A nanobody against UPF0235 protein HOI02_11615

Target, from a Rhodospirillaceae bacterium: MGGNAPFSSHKSGVRLSVRLTPKARQAGVYGLALGADGAAYVKAGVSAPAEDGKANRALIKLLARALNLPASSMTIATGAAARHKSIQIVGDVAEIKKRLELFCGELEHE

Starting nanobody: EVQLVESGGGVVQPGGSLRLSCVASRIDVSSNWMAWYRQTPGNQRDWLATIFGRGIKFYADSVKGRFTVSRDNAKNTVYLQMNSLRPEDTALYYCRDQNDGYWGQGTLVTVSS

Predicted structure:
Amino acid sequence: MGGNAPFSSHKSGVRLSVRLTPKARQAGVYGLALGADGAAYVKAGVSAPAEDGKANRALIKLLARALNLPASSMTIATGAAARHKSIQIVGDVAEIKKRLELFCGELEHE
Amino acid sequence: EVQLVESGGGVVQPGGSLRLSCVASRIDVSSNWMAWYRQTPGNQRDWLATIFGRGIKFYADSVKGRFTVSRDNAKNTVYLQMNSLRPEDTALYYCRDQNDGYWGQGTLVTVSS
């Protein structure tokens, strides 16, 4: 199986692939990258440390602001203890995908 | 049903060039992450290039500088321009929709003297 777009439909929403850097000097969404297999993900950093879910909660707040979607619609679906994570975003699939396409199109790539 | 139809494969000498085409139906290439892969017998399909958004492009290291992905949104078509072809580029080449995972049937490229 080759690479995938950084987001896809899943259940009652959309799954988004993210690589998170905890304890970053500057919090924010840094851009898009592809792995060697062509799988795409969003790069992000938060100033919070990795321990006790602090970085994960900060990531959700960051994404909610960036996507203009409620933080309550987002959960860590996989990779809670890993830097590579998937985020489940519950809601109108078509609207969420539209926001993600616009968001990803504005990011730096590489 | 979604269809991806590749064409443009053939036999070419080392150092030659080919342009592959992928015509899509029932998906919009301008709205999707469209990619090219290749496969040699007995191996997994290798990712080569992806195009999405406003024409943002990514390439595998093995083809960077030699291959160029592009598209024509009016024709709903994705292209792969392959230059400086080598015998190791001999493979079955596939177009793929990376959003939902649809594959084409492939077009054969043979690089041989």

The site takes in the target's N-terminal segment (M1 to S8), a stretch of strand and loop from L32 to G38, and helix residues E101, C104 and G105, followed by loop residues L107 and H109. Every structure here is modelled, and every effect on binding is a computed judgment of that model's interface, not a measurement. Numbering runs sequentially along each chain, with no antibody scheme. All mutations are in the binder, and the working design is the best one so far.

1. W33→F + K57→T + N99→D, one mutation in each CDR, scores below the starting design. Neither sequence settles into a reliable position on the target, so there are no contacts to explain the difference. The starting nanobody remains the working design.

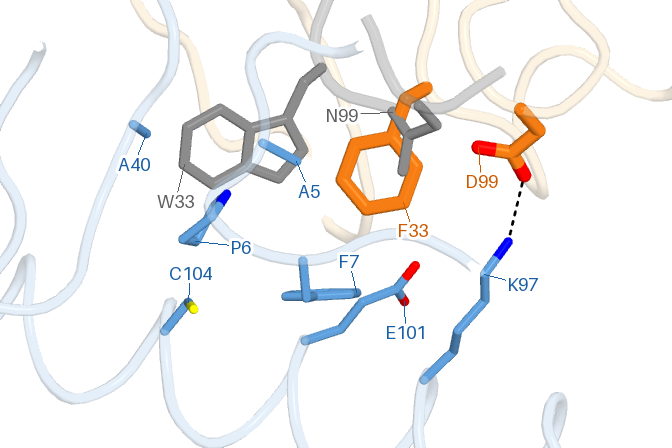
W33→F and N99→D near target A5, P6, F7 and E101, with old side chains gray, new ones orange and target residues blue. Each close-up shows one of several predicted models, with close polar atoms joined by dashes; the text follows the consensus of the predictions, so the two can differ.

2. W33→F + G55→D + K57→L comes out far ahead in the prediction and becomes the working design. A defined binding mode appears, with F33 of CDR1 against target A5, P6 and L32, a nonpolar patch well suited to a phenyl ring. In CDR2, D55 and L57 only graze target H109. The gain belongs to the set: W33→F is also in variant 1, so it does not guarantee improvement.

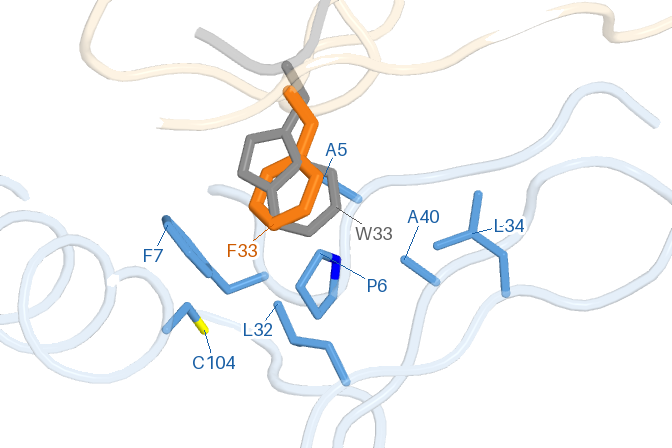
W33→F with target A5, P6, F7 and L32.

3. I56→E, in CDR2, sends computed binding sharply down and is dropped. I56 lies against target L32, G105 and H109, whereas glutamate keeps only H109. Binder S31 and F52 also lose target E101, amid other shifts. G105 is near the end of a helix, where exposed backbone carbonyls would plausibly disfavor a negative charge.

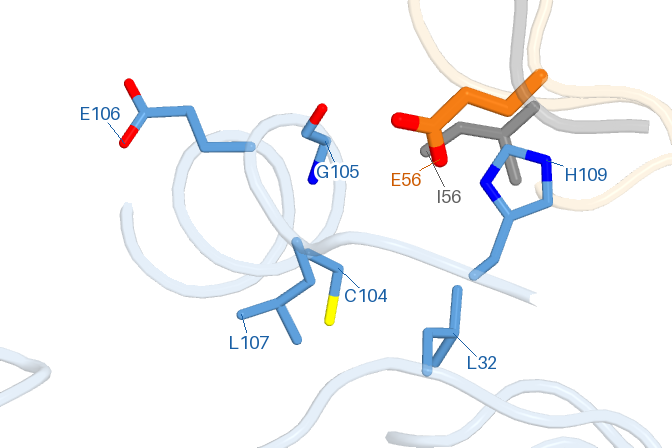
I56→E with target L32, G105, L107 and H109.

4. S31→I, in CDR1, ranks far lower, so serine stays. Its hydroxyl hydrogen-bonds to target E101, and isoleucine replaces that with plain packing on the same residue. A bulky hydrocarbon is probably a poor neighbor for a carboxylate that needs water or polar partners.

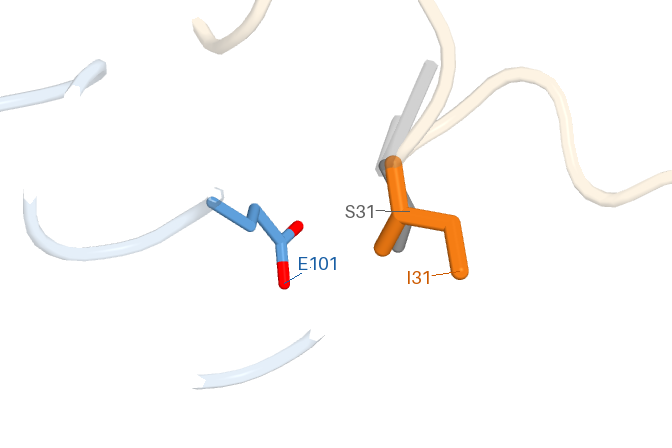
S31→I beside target E101.

5. With R96→M, in CDR3, predicted affinity is higher, and the mutation is carried forward. Arginine hydrogen-bonds to target N4 and the backbone of G3, while methionine merely brushes them. Binder Y37, in the framework, now bonds to N4 and the backbone of target D37, and F33 reaches target F7. Binder S31, N99 and D100 lose polar contacts. The smaller, neutral side chain may let the target's N-terminus settle better against the framework.

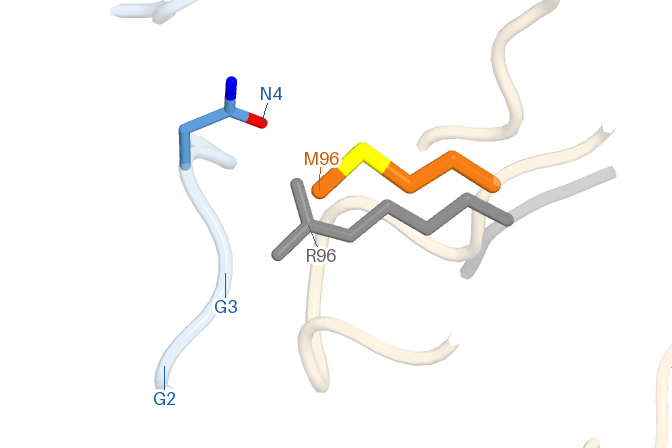
R96→M with target G2, G3 and N4.

6. L57→F leaves computed binding essentially unchanged, and the working design keeps leucine. Either side chain makes only glancing contact with target H109, which suggests that a ring has little to gain here. Binder F33 loses target F7 at no evident cost.

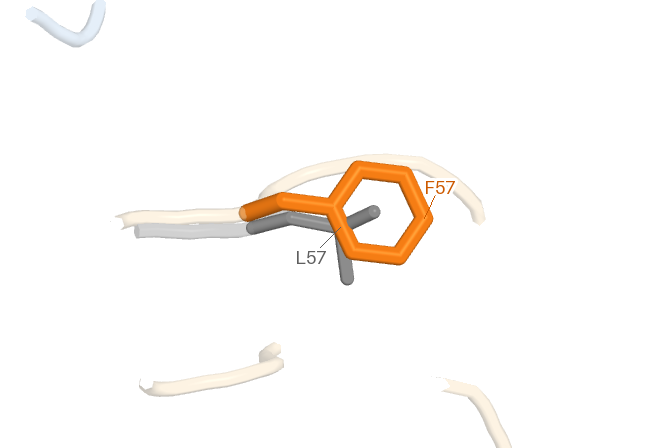
L57→F, with no target residue close enough to be drawn.

7. I56→S + F58→I + D100→T scores far below the working design and is discarded. The model can no longer place the binder reliably. Beforehand, I56 rests on target G105 and H109, F58 spans L32, L34, H109 and E110, and D100 just reaches G2 and G3. Shrinking both CDR2 side chains could remove much of the packing, though no single mutation can be blamed.

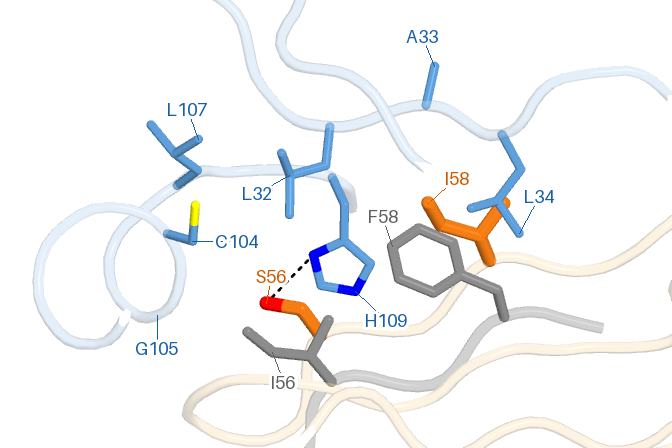
F58→I and I56→S with target L32, L34, G105 and H109.

8. F33→L + F52→I + F58→M falls far behind in the prediction and is not kept. In the working design, F33 covers target A5, P6, F7 and L32, F52 of CDR2 lies on E101 and C104, and F58 covers the patch around L34. The variant has no dependable binding mode. All the replacements are hydrophobic, so the size or flat shape of at least one ring seems to matter.

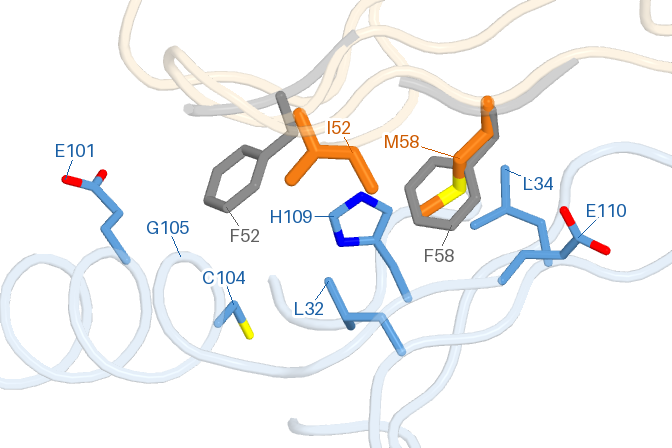
F58→M and F52→I laid onto the earlier design's pose, with target L32, L34, E101, C104 and H109.

9. For T50→I, in CDR2, predicted affinity is much lower, and threonine is retained. Both side chains pack against target L34, and binder I56 gains contact with L32. However, binder Y37 loses its bond to the target D37 backbone, Q98 loses its bond to N4, and F33 leaves F7. Isoleucine looks like a natural partner for leucine, but its extra bulk may displace the neighboring contacts.

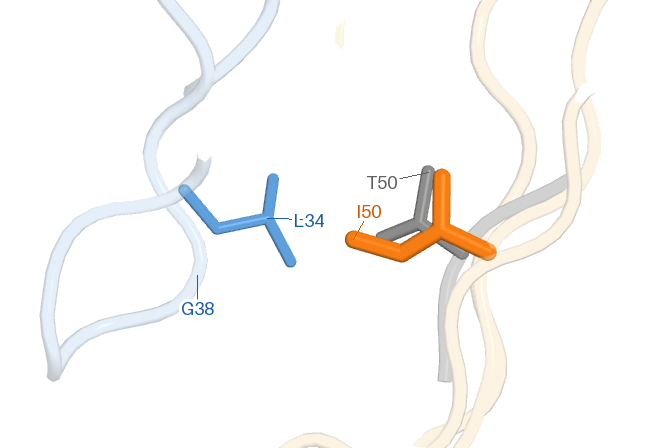
T50→I with target L34 and G38.

10. F33→N + N99→Y + G101→P ranks far lower and is set aside, with no trustworthy placement on the target. The original F33 and N99 both pack on target A5, and binder G101 skims M1 to G3. A polar residue on the nonpolar patch, a larger one at 99 or a stiffer CDR3 could each be responsible.

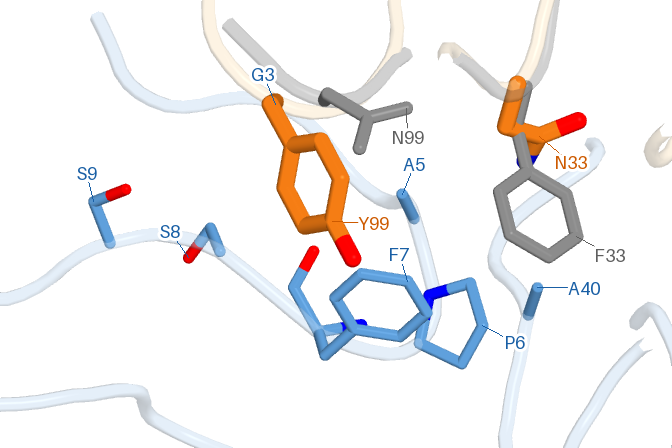
N99→Y and F33→N laid onto the earlier design's pose, with target A5, P6, F7 and S8.

11. I56→K scores above the working design and takes its place. Lysine preserves the packing on target G105 and H109 and adds hydrogen bonds to the backbone of G105 and L107, while binder F33 loses target F7. Its long carbon chain appears to stand in for isoleucine, and its positive tip suits the carbonyls at the helix end. That reading also fits glutamate's poor showing in variant 3.

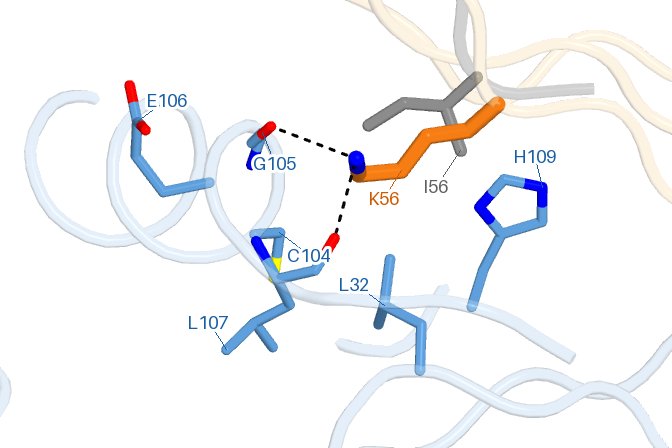
I56→K with target G105, L107 and H109.

12. Computed binding goes down steeply with F52→H, so phenylalanine stays. F52 packs on target E101 and C104, and with histidine the model finds no convincing arrangement of the complex. Being a ring is apparently not enough: this spot seems to call for a larger, less polar face.

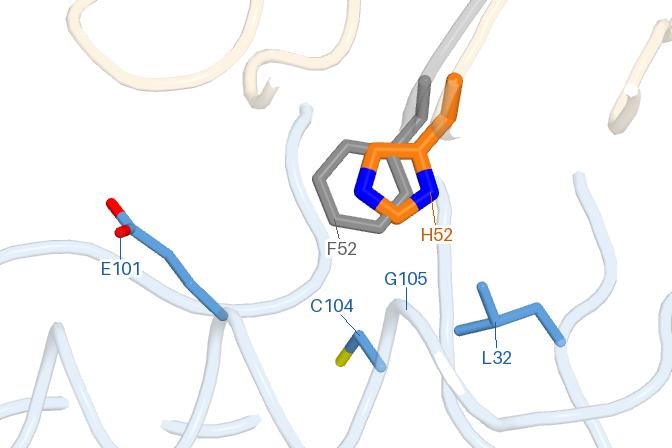
F52→H with target L32, E101, C104 and G105.

13. F33→W + M96→R + D100→N comes out well behind in the prediction and is dropped. W33 keeps target A5, P6 and L32 and adds A40, R96 bonds to the backbone of G2 and G3, and N100 gives up aspartate's faint contact with the N-terminus. Binder Y37 loses its bond to the target D37 backbone, and Q98 loses its side-chain bond to N4 and its packing on A5. Arginine's poorer result agrees with variant 5, but this combination cannot separate the causes.

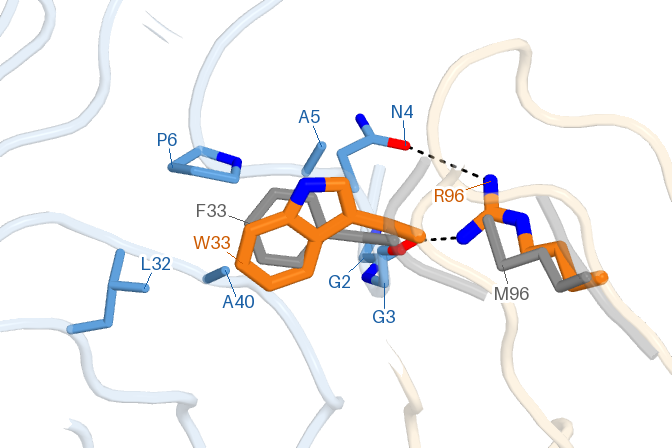
F33→W and M96→R with target G2, G3, N4, A5, P6, L32 and A40.

14. K56→N ranks lower, and lysine is kept. Asparagine packs against target H109 and hydrogen-bonds to it, but loses the packing on G105 and the backbone bonds to G105 and L107. Like glutamate, it holds H109 alone, which suggests that reaching the helix end is what counts.

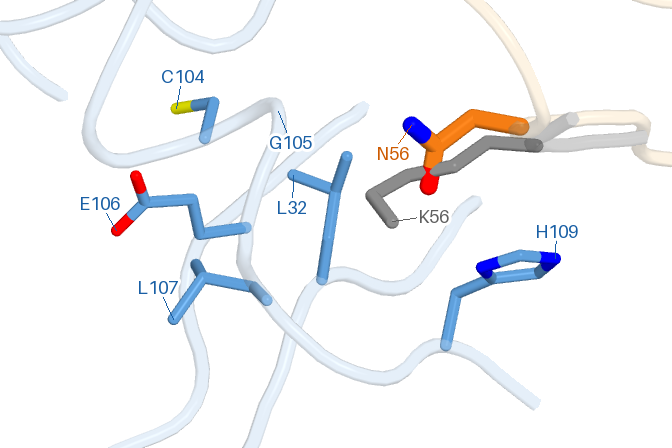
K56→N with target G105, L107 and H109.

15. With F33→W alone, predicted affinity is far lower, and the working design stands. Tryptophan again adds target A40 to A5, P6 and L32, while binder N99 loses A5. The larger ring may crowd the space it shares with CDR3. This isolates a preference for phenylalanine over tryptophan, which could account for much of the loss in variant 13.

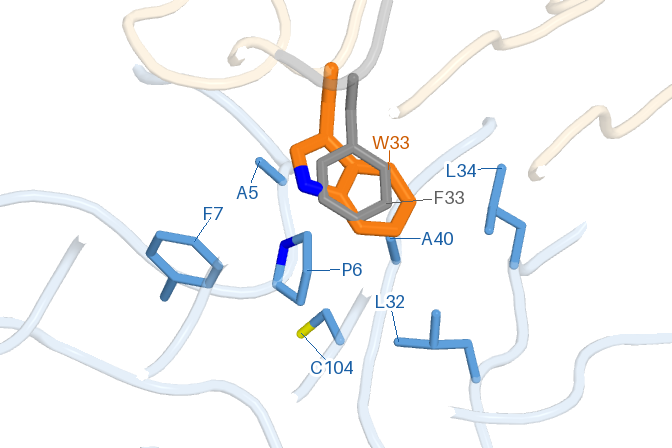
F33→W with target A5, P6, L32 and A40.

16. S31→T scores level with the working design and is not adopted. Threonine trades the hydrogen bond to target E101 for a light touch, and binder F52 gains contact with L32. The bond thus looks dispensable, so isoleucine's penalty in variant 4 more likely reflects its bulk and nonpolar character.

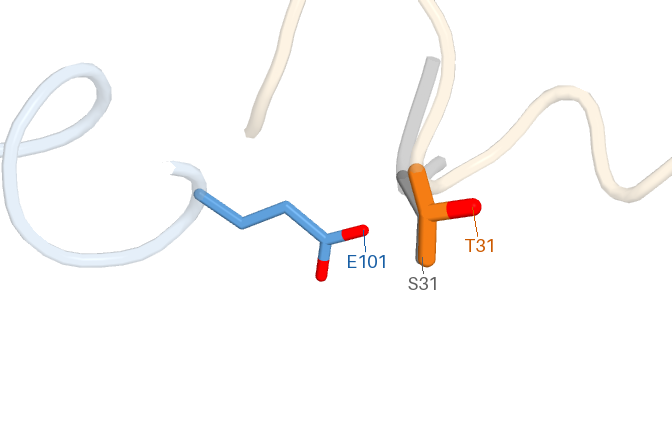
S31→T beside target E101.

The best design overall is variant 11, carrying W33→F + G55→D + I56→K + K57→L + R96→M. It ranks far above the start, and its predicted interface is confident.

Final sequence: EVQLVESGGGVVQPGGSLRLSCVASRIDVSSNFMAWYRQTPGNQRDWLATIFGRDKLFYADSVKGRFTVSRDNAKNTVYLQMNSLRPEDTALYYCMDQNDGYWGQGTLVTVSS

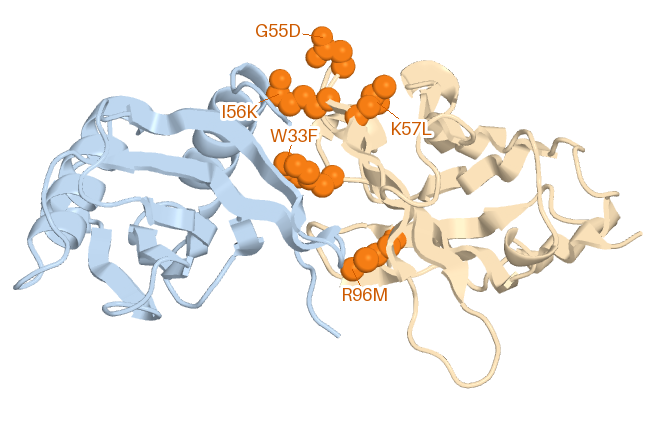
The final complex, with the target pale blue, the binder pale orange and side chains that differ from the start as orange spheres.

The predictions favor a binder with an aromatic center: F33 on target A5, P6 and L32, F52 on E101 and C104, and F58 on L32, L34 and H109. Phenylalanine beats tryptophan at 33 and histidine at 52, while F58 is only tested in combinations. At 56 they favor a long, positive side chain that reaches the backbone of target G105 and L107. Positions 31 and 50 do best small and polar, with serine or threonine beside target E101 and threonine against L34. Position 57 accepts leucine or phenylalanine.

At the target's N-terminus, the models prefer neutral methionine to arginine at 96. Binder Q98 hydrogen-bonds to target N4, A5 and G38, and N99 packs on A5. From the framework, Y37 bonds to target N4 and D37, and W47 rests on L34, D37 and G38. Y37, W47 and Q98 are never mutated, so their importance is inferred from contacts alone.

The predictions argue against extra hydrophobic bulk at 31, 33 or 50, an acidic or short side chain at 56, and replacing the central rings together. They also caution against judging a mutation by its own new contacts, since these can come at the expense of its neighbors'.